# Side-chain changes in a nanobody designed against a bacterial YhcG N-terminal domain-containing protein

Target, a bacterial YhcG N-terminal domain-containing protein: MSDKPVSLLIPPEGYADWLGDLKTRIHAAQQRATLAVNRELVLLYWQIGRDILARQAEQGWGAKVIDRLAQDLRRAFPDMKGFSRANLMYMRAFAECFRQPKMRPV

Starting nanobody: QVQLQESGGGLVQAGGSLRLSCAASGTIFSDYVMGWYRQAPGKERELVAGIMPDGLAKYADSVKSRFTISRDNAKNTVYLQMNSLKPEDTAVYYCAAKHADILGKLYWGQGTQVTVSS

Predicted starting complex, target first:
């Protein structure tokens, strides 16, 4: 195989315009994918936090149950970030903020 | 304890923009879920936007797409960019902080008035 790349000194007519449009379309698709992932993570985190709040109120889940949940989730989804104990507690706080509580200024 | 100080409120015409800032002091800011609430006269205080330590954010439906919450953990500051403002957005806006380990407790700023005139 030749060590030298194939050189195309003069691109075909319309190539630069087509390439510019393609780059724009690729950037837009990357943006949409990132926004879609973020939206799903926000929903998931809120739902997990809400469920933790409910379980603590209704079933008395304590710190040891939250530790076990973090362990079980990390085992089940080893490629996902966000299932540390600290993040589960952040998800709970996040859901607490998005409850519609009675107004209680400090 | 965390202390919160809002700034950036004021009078603005409908369709305009404002950026609110909230400076936090006295604690490790990166351990807090931060949020913006607002309260119009005669109404209950409502959550406008909240943001996780890692930057993931959630918005009230009434402000989605128009408002953007962000945080700068290095500056201990949270922001609310408000675009396409409507008279219905008129309220006192409060910065709030929630430590993950303390249920039922939010730390509040003093509030900043936002008035949107037609």
């Amino acid at each position: 195989m030749s060590d030298k790349p194939v050189s195309l000194l003069i691109p075909p007519e319309g190539y630069a315009d087509w390439l510019g449009d393609l780059k724009t379309r690729i950037h837009a698709a990357q943006q949409r994918a990132t926004l879609a992932v973020n939206r799903e993570l926000v929903l998931l985190y809120w739902q997990i936090g809400r469920d933790i709040l409910a379980r603590q109120a209704e079933q008395g889940w304590g710190a040891k149950v939250i530790d076990r949940l973090a362990q079980d989730l990390r085992r089940a989804f080893p490629d996902m970030k966000g299932f540390s104990r600290a993040n589960l507690m952040y998800m709970r706080a996040f859901a607490e903020c998005f409850r519609q509580p009675k107004m209680r200024p400090v | 304890q965390v202390q919160l100080q809002e700034s950036g409120g004021g009078l603005v015409q409908a369709g305009g923009s404002l950026r609110l800032s909230c400076a936090a002091s006295g604690t490790i800011f990166s351990d807090y879920v931060m949020g913006w609430y607002r309260q119009a006269p005669g109404k209950e205080r409502e959550l406008v936007a909240g943001i996780m330590p890692d930057g993931l954010a959630k918005y009230a439906d009434s402000v989605k797409s128009r408002f953007t919450i962000s945080r700068d953990n290095a500056k201990n500051t949270v922001y609310l960019q408000m675009n396409s403002l409507k008279p219905e957005d008129t309220a006192v806006y409060y910065c709030a902080a929630k430590h993950a380990d303390i249920l039922g407790k939010l730390y509040w700023g003093q509030g900043t008035q936002v008035t949107v005139s037609s």

The site was mostly helical. Target residues N38, L41, V42, Y45, W46 and L53 formed one part, and the stretch from M89 to F98 another, followed by a loop carrying P101, K102 and M103. The nanobody, numbered sequentially along its chain, approached with all three CDR loops and part of its framework.

All structures and effects on binding came from computational prediction, not measurement. Each round was compared with the parent, the best design up to that point.

## 1. Position 98

Following the change of K to Y at position 98, the complex was predicted to be much less stable. In CDR3, K98 had lain against target A93, E96 and C97, forming a salt bridge with E96. Tyrosine cannot supply that positive charge, a plausible reason why the variant could not be placed reliably.

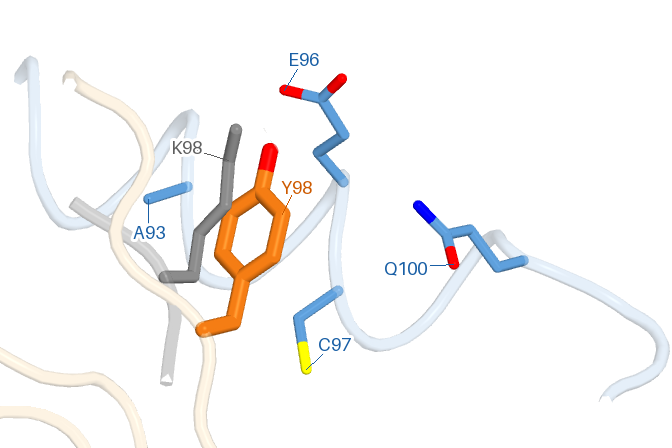
K to Y at position 98 near target A93, E96 and C97, with the old side chain gray, the new one orange and target residues blue. Throughout, dashed lines are the polar contacts of just the one model drawn; the text follows the consensus of the predictions, so the two can differ.

## 2. Position 57

Changing A to L at position 57 lowered predicted binding. This CDR2 alanine had only grazed target V42 and F94, and the leucine variant had no dependable binding geometry. With so little contact to lose, the cost may have arisen from fitting a larger side chain into the loop.

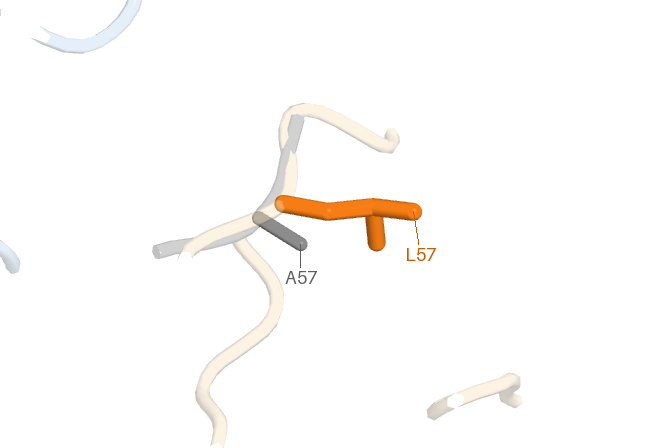
A to L at position 57, with no target residue near enough to be drawn.

## 3. Position 58

The change of K to M at position 58 was predicted to be affinity-neutral. Methionine took over the CDR2 lysine's packing against target V42, W46, F94 and F98. This nonpolar patch apparently made use of the long, flexible side chain without needing its charge.

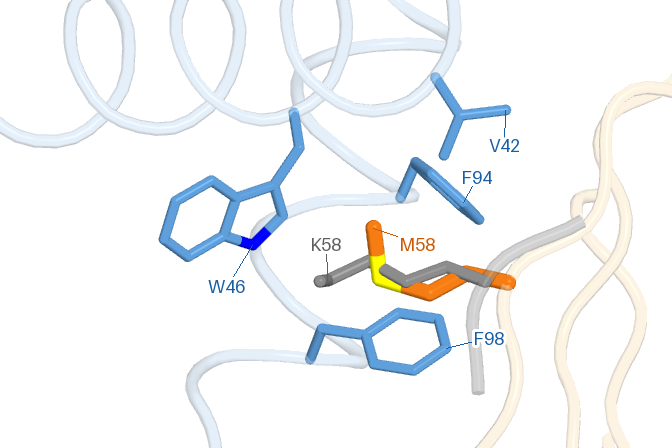
K to M at position 58 beside target V42, W46, F94 and F98.

## 4. Position 51

With I changed to V at position 51, the modelled complex was about equally stable. Both residues made only glancing contact from CDR2 to target F94, so the lost methylene group probably contributed little.

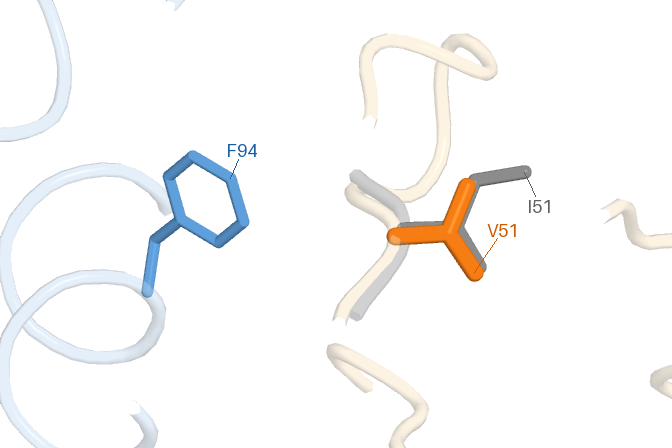
I to V at position 51 near target F94.

## 5. Position 33

When V was changed to F at position 33, predicted binding went down. The CDR1 valine had rested on target A93 and F94, whereas the variant found no convincing placement. An aromatic ring may have been too large for a space already suited to valine.

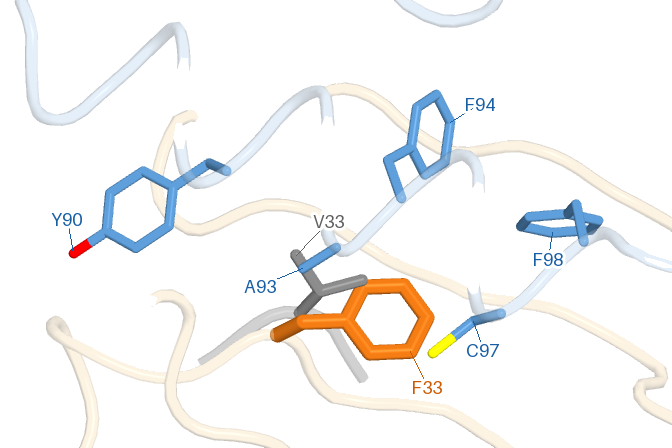
V to F at position 33 among target Y90, A93, F94, C97 and F98.

## 6. Positions 100 and 103

Two CDR3 changes, A to P at position 100 and L to I at position 103, were together predicted to enhance affinity. Binder L103 had packed against target R92, and isoleucine also reached L53 and E96. Binder A100 had packed against target M89 and Y90 and made a backbone hydrogen bond to R92. Proline only brushed M89 and R92, while binder D101 gained a backbone hydrogen bond to R92. Broader packing or a stiffer loop could have helped, but the two changes were not separated here. Both were carried forward.

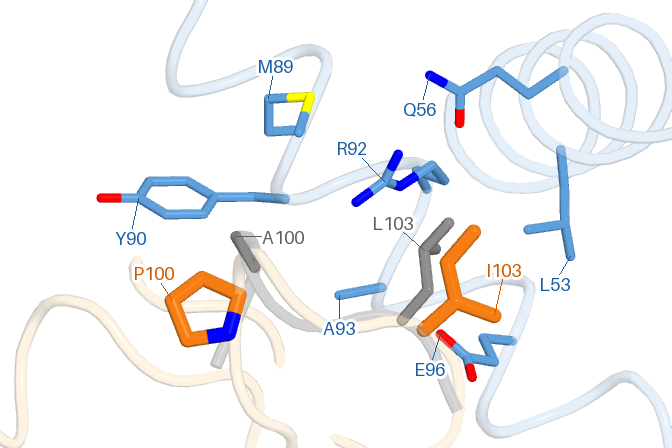
A to P at position 100 and L to I at position 103, with target L53, M89, Y90, R92 and E96.

## 7. Positions 56 and 103

After changes of L to T at position 56 and I to K at position 103, predicted stability fell sharply. In CDR2, L56 had covered target N38, L41, V42 and Y45, while binder I103 had met L53, R92 and E96. No reliable complex emerged. Threonine offers less nonpolar surface, and lysine would bring a positive charge near target R92, so either could have been responsible.

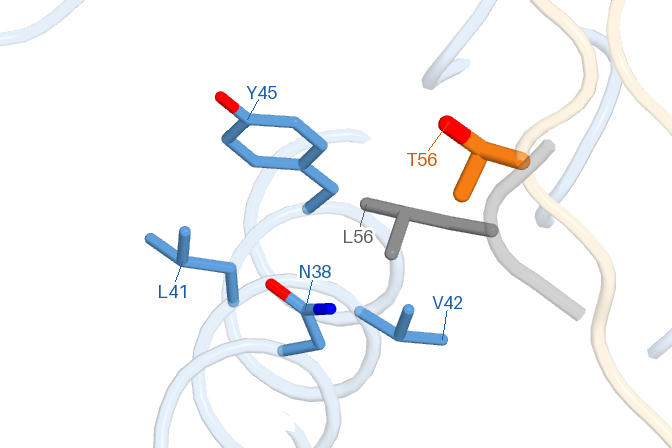
L to T at position 56 beside target N38, L41, V42 and Y45.

## 8. Positions 50 and 56

Changing G to D at position 50 and L to Y at position 56 greatly reduced predicted binding. Binder G50, in CDR2, had lain at the edge of contact with target F94 and F98, and L56 against the N38 to Y45 patch. The variant's placement was uncertain. A carboxylate beside aromatic rings could be costly to bury, although the bulkier tyrosine may also have contributed.

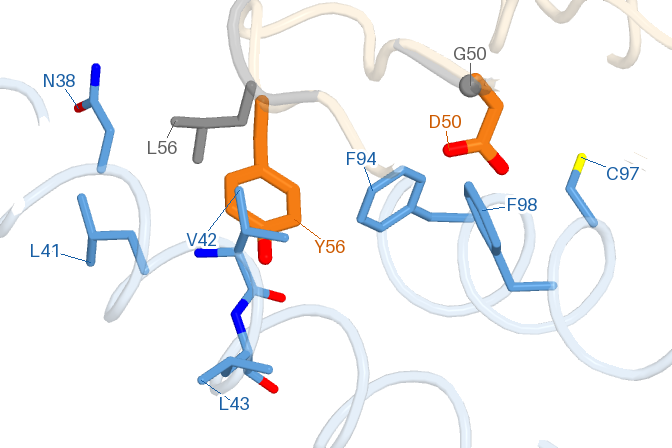
G to D at position 50 and L to Y at position 56, laid onto the parent's pose near target N38, L41, V42, F94 and F98.

## 9. Position 54

The variant with D changed to E at position 54 was affinity-neutral in the prediction. The CDR2 aspartate had skimmed target Y45, and glutamate skimmed Y90 as well. Lengthening the side chain while keeping its charge seemed to matter little at this margin of the interface.

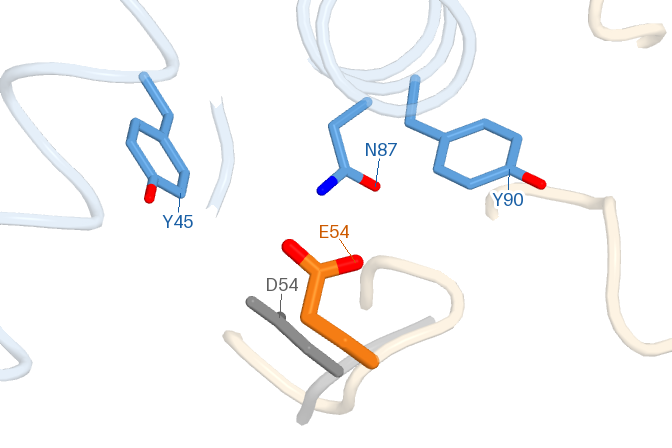
D to E at position 54 near target Y45, N87 and Y90.

## 10. Position 59

Following the change of Y to P at position 59, the complex was predicted to be more stable. Both CDR2 residues made only faint contact with target F98. Elsewhere, binder V33 gained packing against target Y90, and framework W108 against target M103. Proline may therefore have acted indirectly, by restricting the backbone and adjusting how the nanobody sat. This variant became the parent.

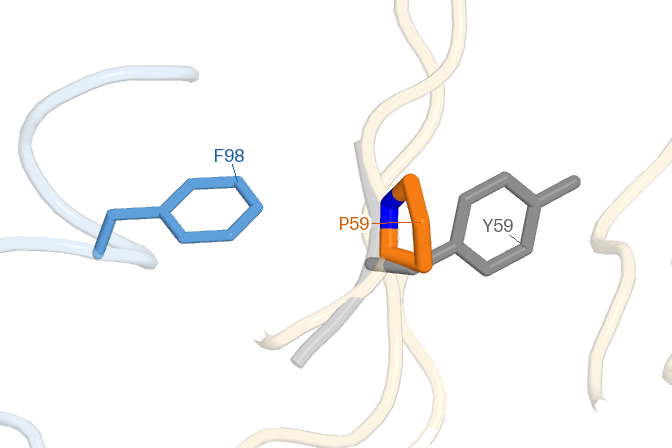
Y to P at position 59 near target F98.

## 11. Positions 58 and 100

When K was changed to L at position 58 and P to W at position 100, predicted binding dropped steeply. In this parent, K58 packed against target F94 and F98, while P100 packed against Y90 and hydrogen-bonded to R92 through the backbone. The variant could not be positioned with confidence. Since methionine had been tolerated at 58, charge loss seemed a less likely cause than leucine's branching or tryptophan's bulk.

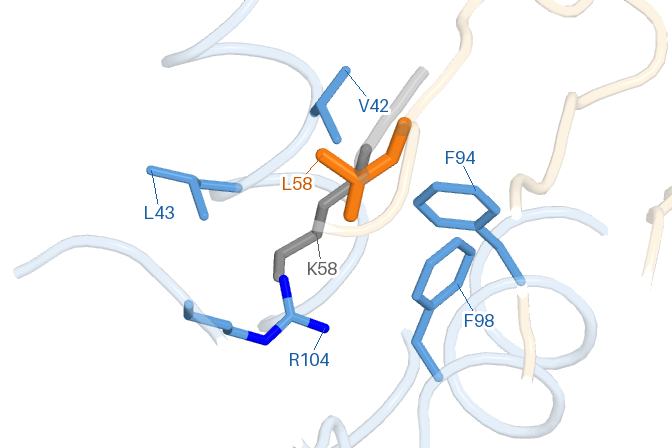
K to L at position 58 with target V42, F94 and F98.

## 12. Position 100

Changing P back to A at position 100 was predicted to be strongly affinity-reducing. Alanine kept the packing against target Y90 and the backbone hydrogen bond to R92, and added contact with M89. Framework Y37 also gained a hydrogen bond to the backbone of target C97. These contacts did not explain the decline.

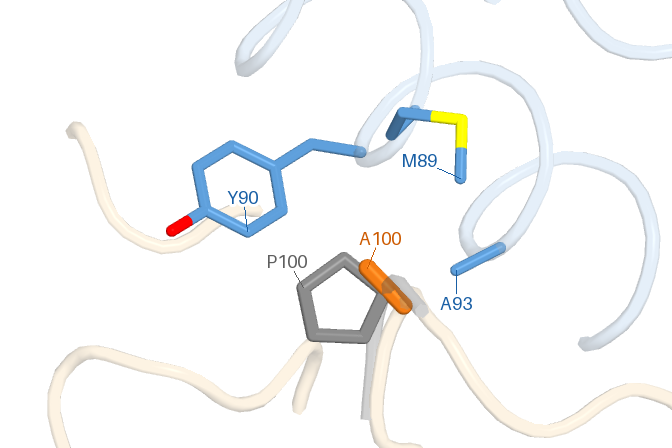
P to A at position 100 beside target M89, Y90 and A93.

## 13. Positions 31 and 56

With D changed to E at position 31 and L to Y at position 56, the modelled complex was less stable. In CDR1, D31 had hydrogen-bonded to target Y90, which glutamate merely grazed. Tyrosine kept leucine's contacts with target N38, L41, V42 and Y45. Binder Y37 and K58 gained contacts, but binder V33 lost target Y90 and binder E44 lost target K102. The weaker hold on Y90 offered one explanation, though neither change was isolated.

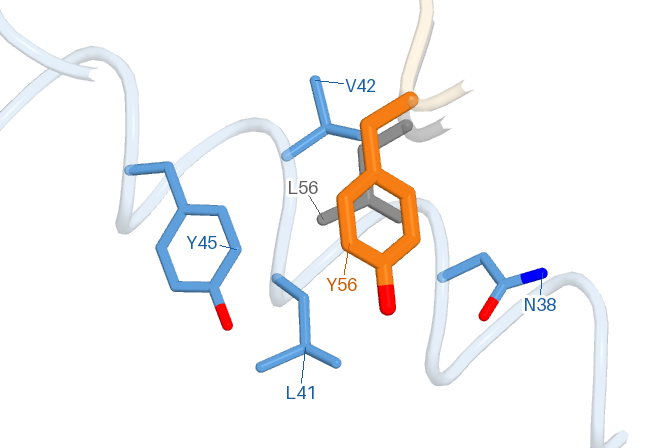
L to Y at position 56 beside target N38, L41, V42 and Y45.

## 14. Position 57

Changing A to G at position 57 raised predicted binding. Glycine, like alanine, scarcely reached target V42, so direct contacts did not account for the gain. Given the earlier leucine result, the loop may have benefited from less bulk or more backbone freedom. The glycine was carried forward.

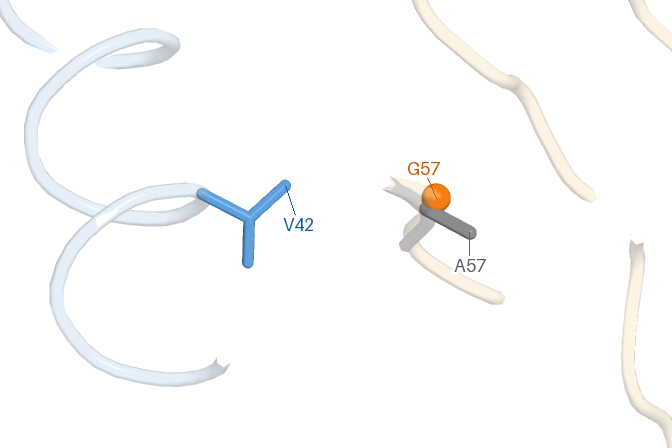
A to G at position 57 near target V42.

## 15. Position 57

The change of G to I at position 57 was predicted to reduce affinity substantially. Glycine's marginal contact with target V42 gave way to a complex with no trustworthy geometry. Isoleucine is bulky and branches next to the backbone, consistent with a position that needed room or flexibility.

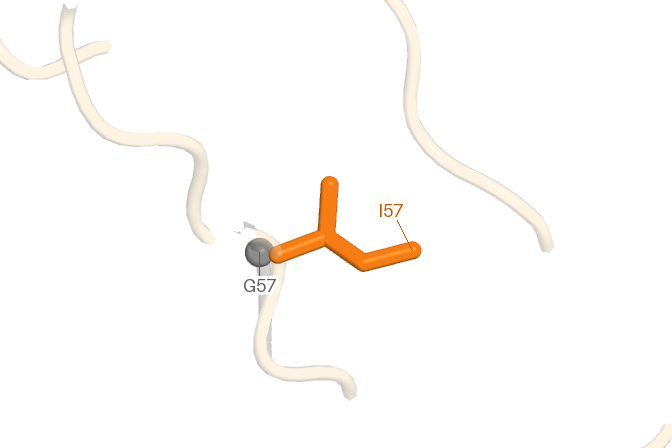
G to I at position 57, with no target residue within drawing range.

## 16. Position 100

Following the change of P to A at position 100, now in the G57 parent, predicted stability was about the same. Proline had only brushed target M89 and R92, whereas alanine packed against M89 and Y90 and made a backbone hydrogen bond to R92. Binder D101 lost its own bond to R92, and D31 its packing against Y90, so gains and losses may have balanced. The contrast with round 12 suggested that proline's value depended on the surrounding sequence. The parent kept P100.

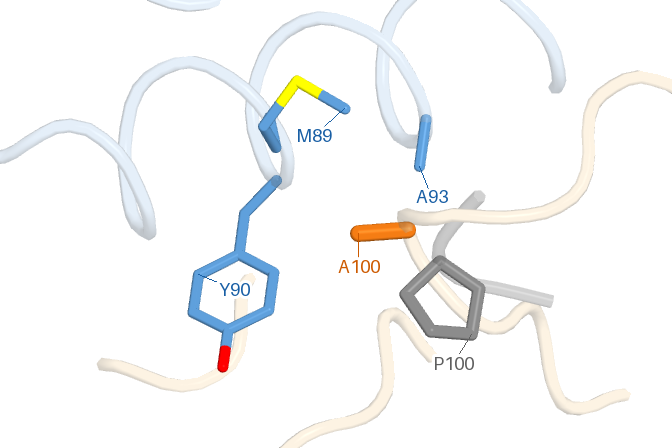
P to A at position 100 with target M89, Y90 and A93.

## 17. Positions 53 and 57

When P was changed to V at position 53 and G to Y at position 57, predicted binding fell markedly. Valine preserved the CDR2 proline's packing against target Y90, and tyrosine, like glycine, hardly met V42. Although binder Y37, K58 and P100 gained contacts, D31 and V33 lost their hold on Y90, including the hydrogen bond. The result fitted a preference for small residues at 57, but losing proline at 53 could also have mattered.

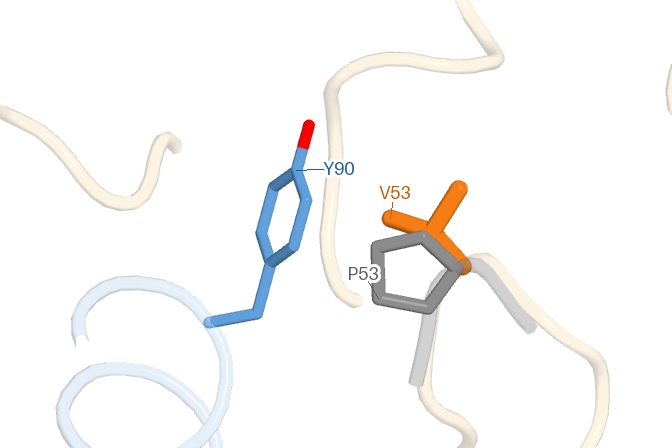
P to V at position 53 beside target Y90.

## 18. Position 56

The change of L to I at position 56 was strongly affinity-reducing in the prediction. Leucine had packed against target N38, V42 and Y45, and isoleucine kept only V42 and Y45. Binder K58 gained contact with V42, while D31 lost packing against Y90. As the two side chains are isomers, shape probably mattered more than hydrophobicity.

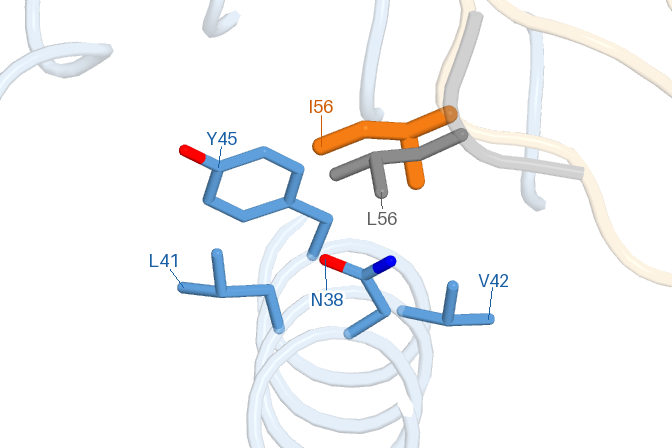
L to I at position 56 beside target N38, L41, V42 and Y45.

## 19. Position 54

After D was changed to N at position 54, the complex was predicted to be more stable. Both residues only skimmed target Y45. Binder K58 gained packing against target V42, and binder M52 lost it against Y90. Because glutamate had made little difference, removing the negative charge may have been the benefit, though no direct contact showed this. The change was kept.

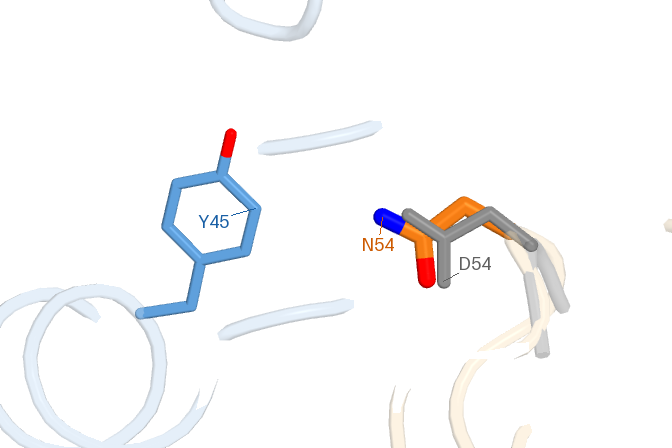
D to N at position 54 near target Y45.

## The resulting design and the target's preferences

The best design combined N54, G57, P59, P100 and I103. It was predicted to bind far better than the starting nanobody, with moderate confidence in the modelled interface.

Final nanobody: QVQLQESGGGLVQAGGSLRLSCAASGTIFSDYVMGWYRQAPGKERELVAGIMPNGLGKPADSVKSRFTISRDNAKNTVYLQMNSLKPEDTAVYYCAAKHPDIIGKLYWGQGTQVTVSS

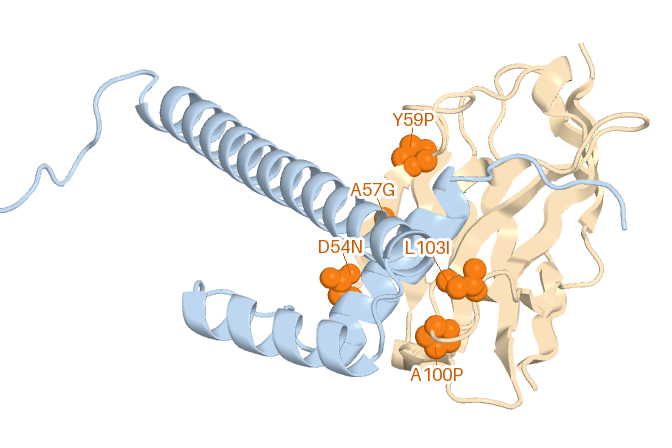
The final complex, with the target pale blue, the binder pale orange and side chains that differ from the start as orange spheres.

The predictions favored a nonpolar centre held by closely fitting side chains: binder L56 against target N38, L41, V42 and Y45, a compact V33 against Y90, A93 and F94, and a long, flexible lysine or methionine at 58 against F94 and F98. Binder M52 and P53 added packing, and framework residues including L47 and W108 met the target's P101 to M103 loop. The polar anchors were binder K98 paired with target E96, binder D31 bonded to Y90, and CDR3 backbone bonds to R92 and E96.

Around this centre, the predictions favored uncharged asparagine at 54, glycine at 57 and proline at 59. They also favored proline at 100 together with isoleucine at 103, although the need for that proline varied with the parent. They disfavored tyrosine at 98, phenylalanine at 33, isoleucine at 56 and bulky residues at 57. New charges at 50 or 103 and tryptophan at 100 also appeared best avoided, on the weaker evidence of paired changes.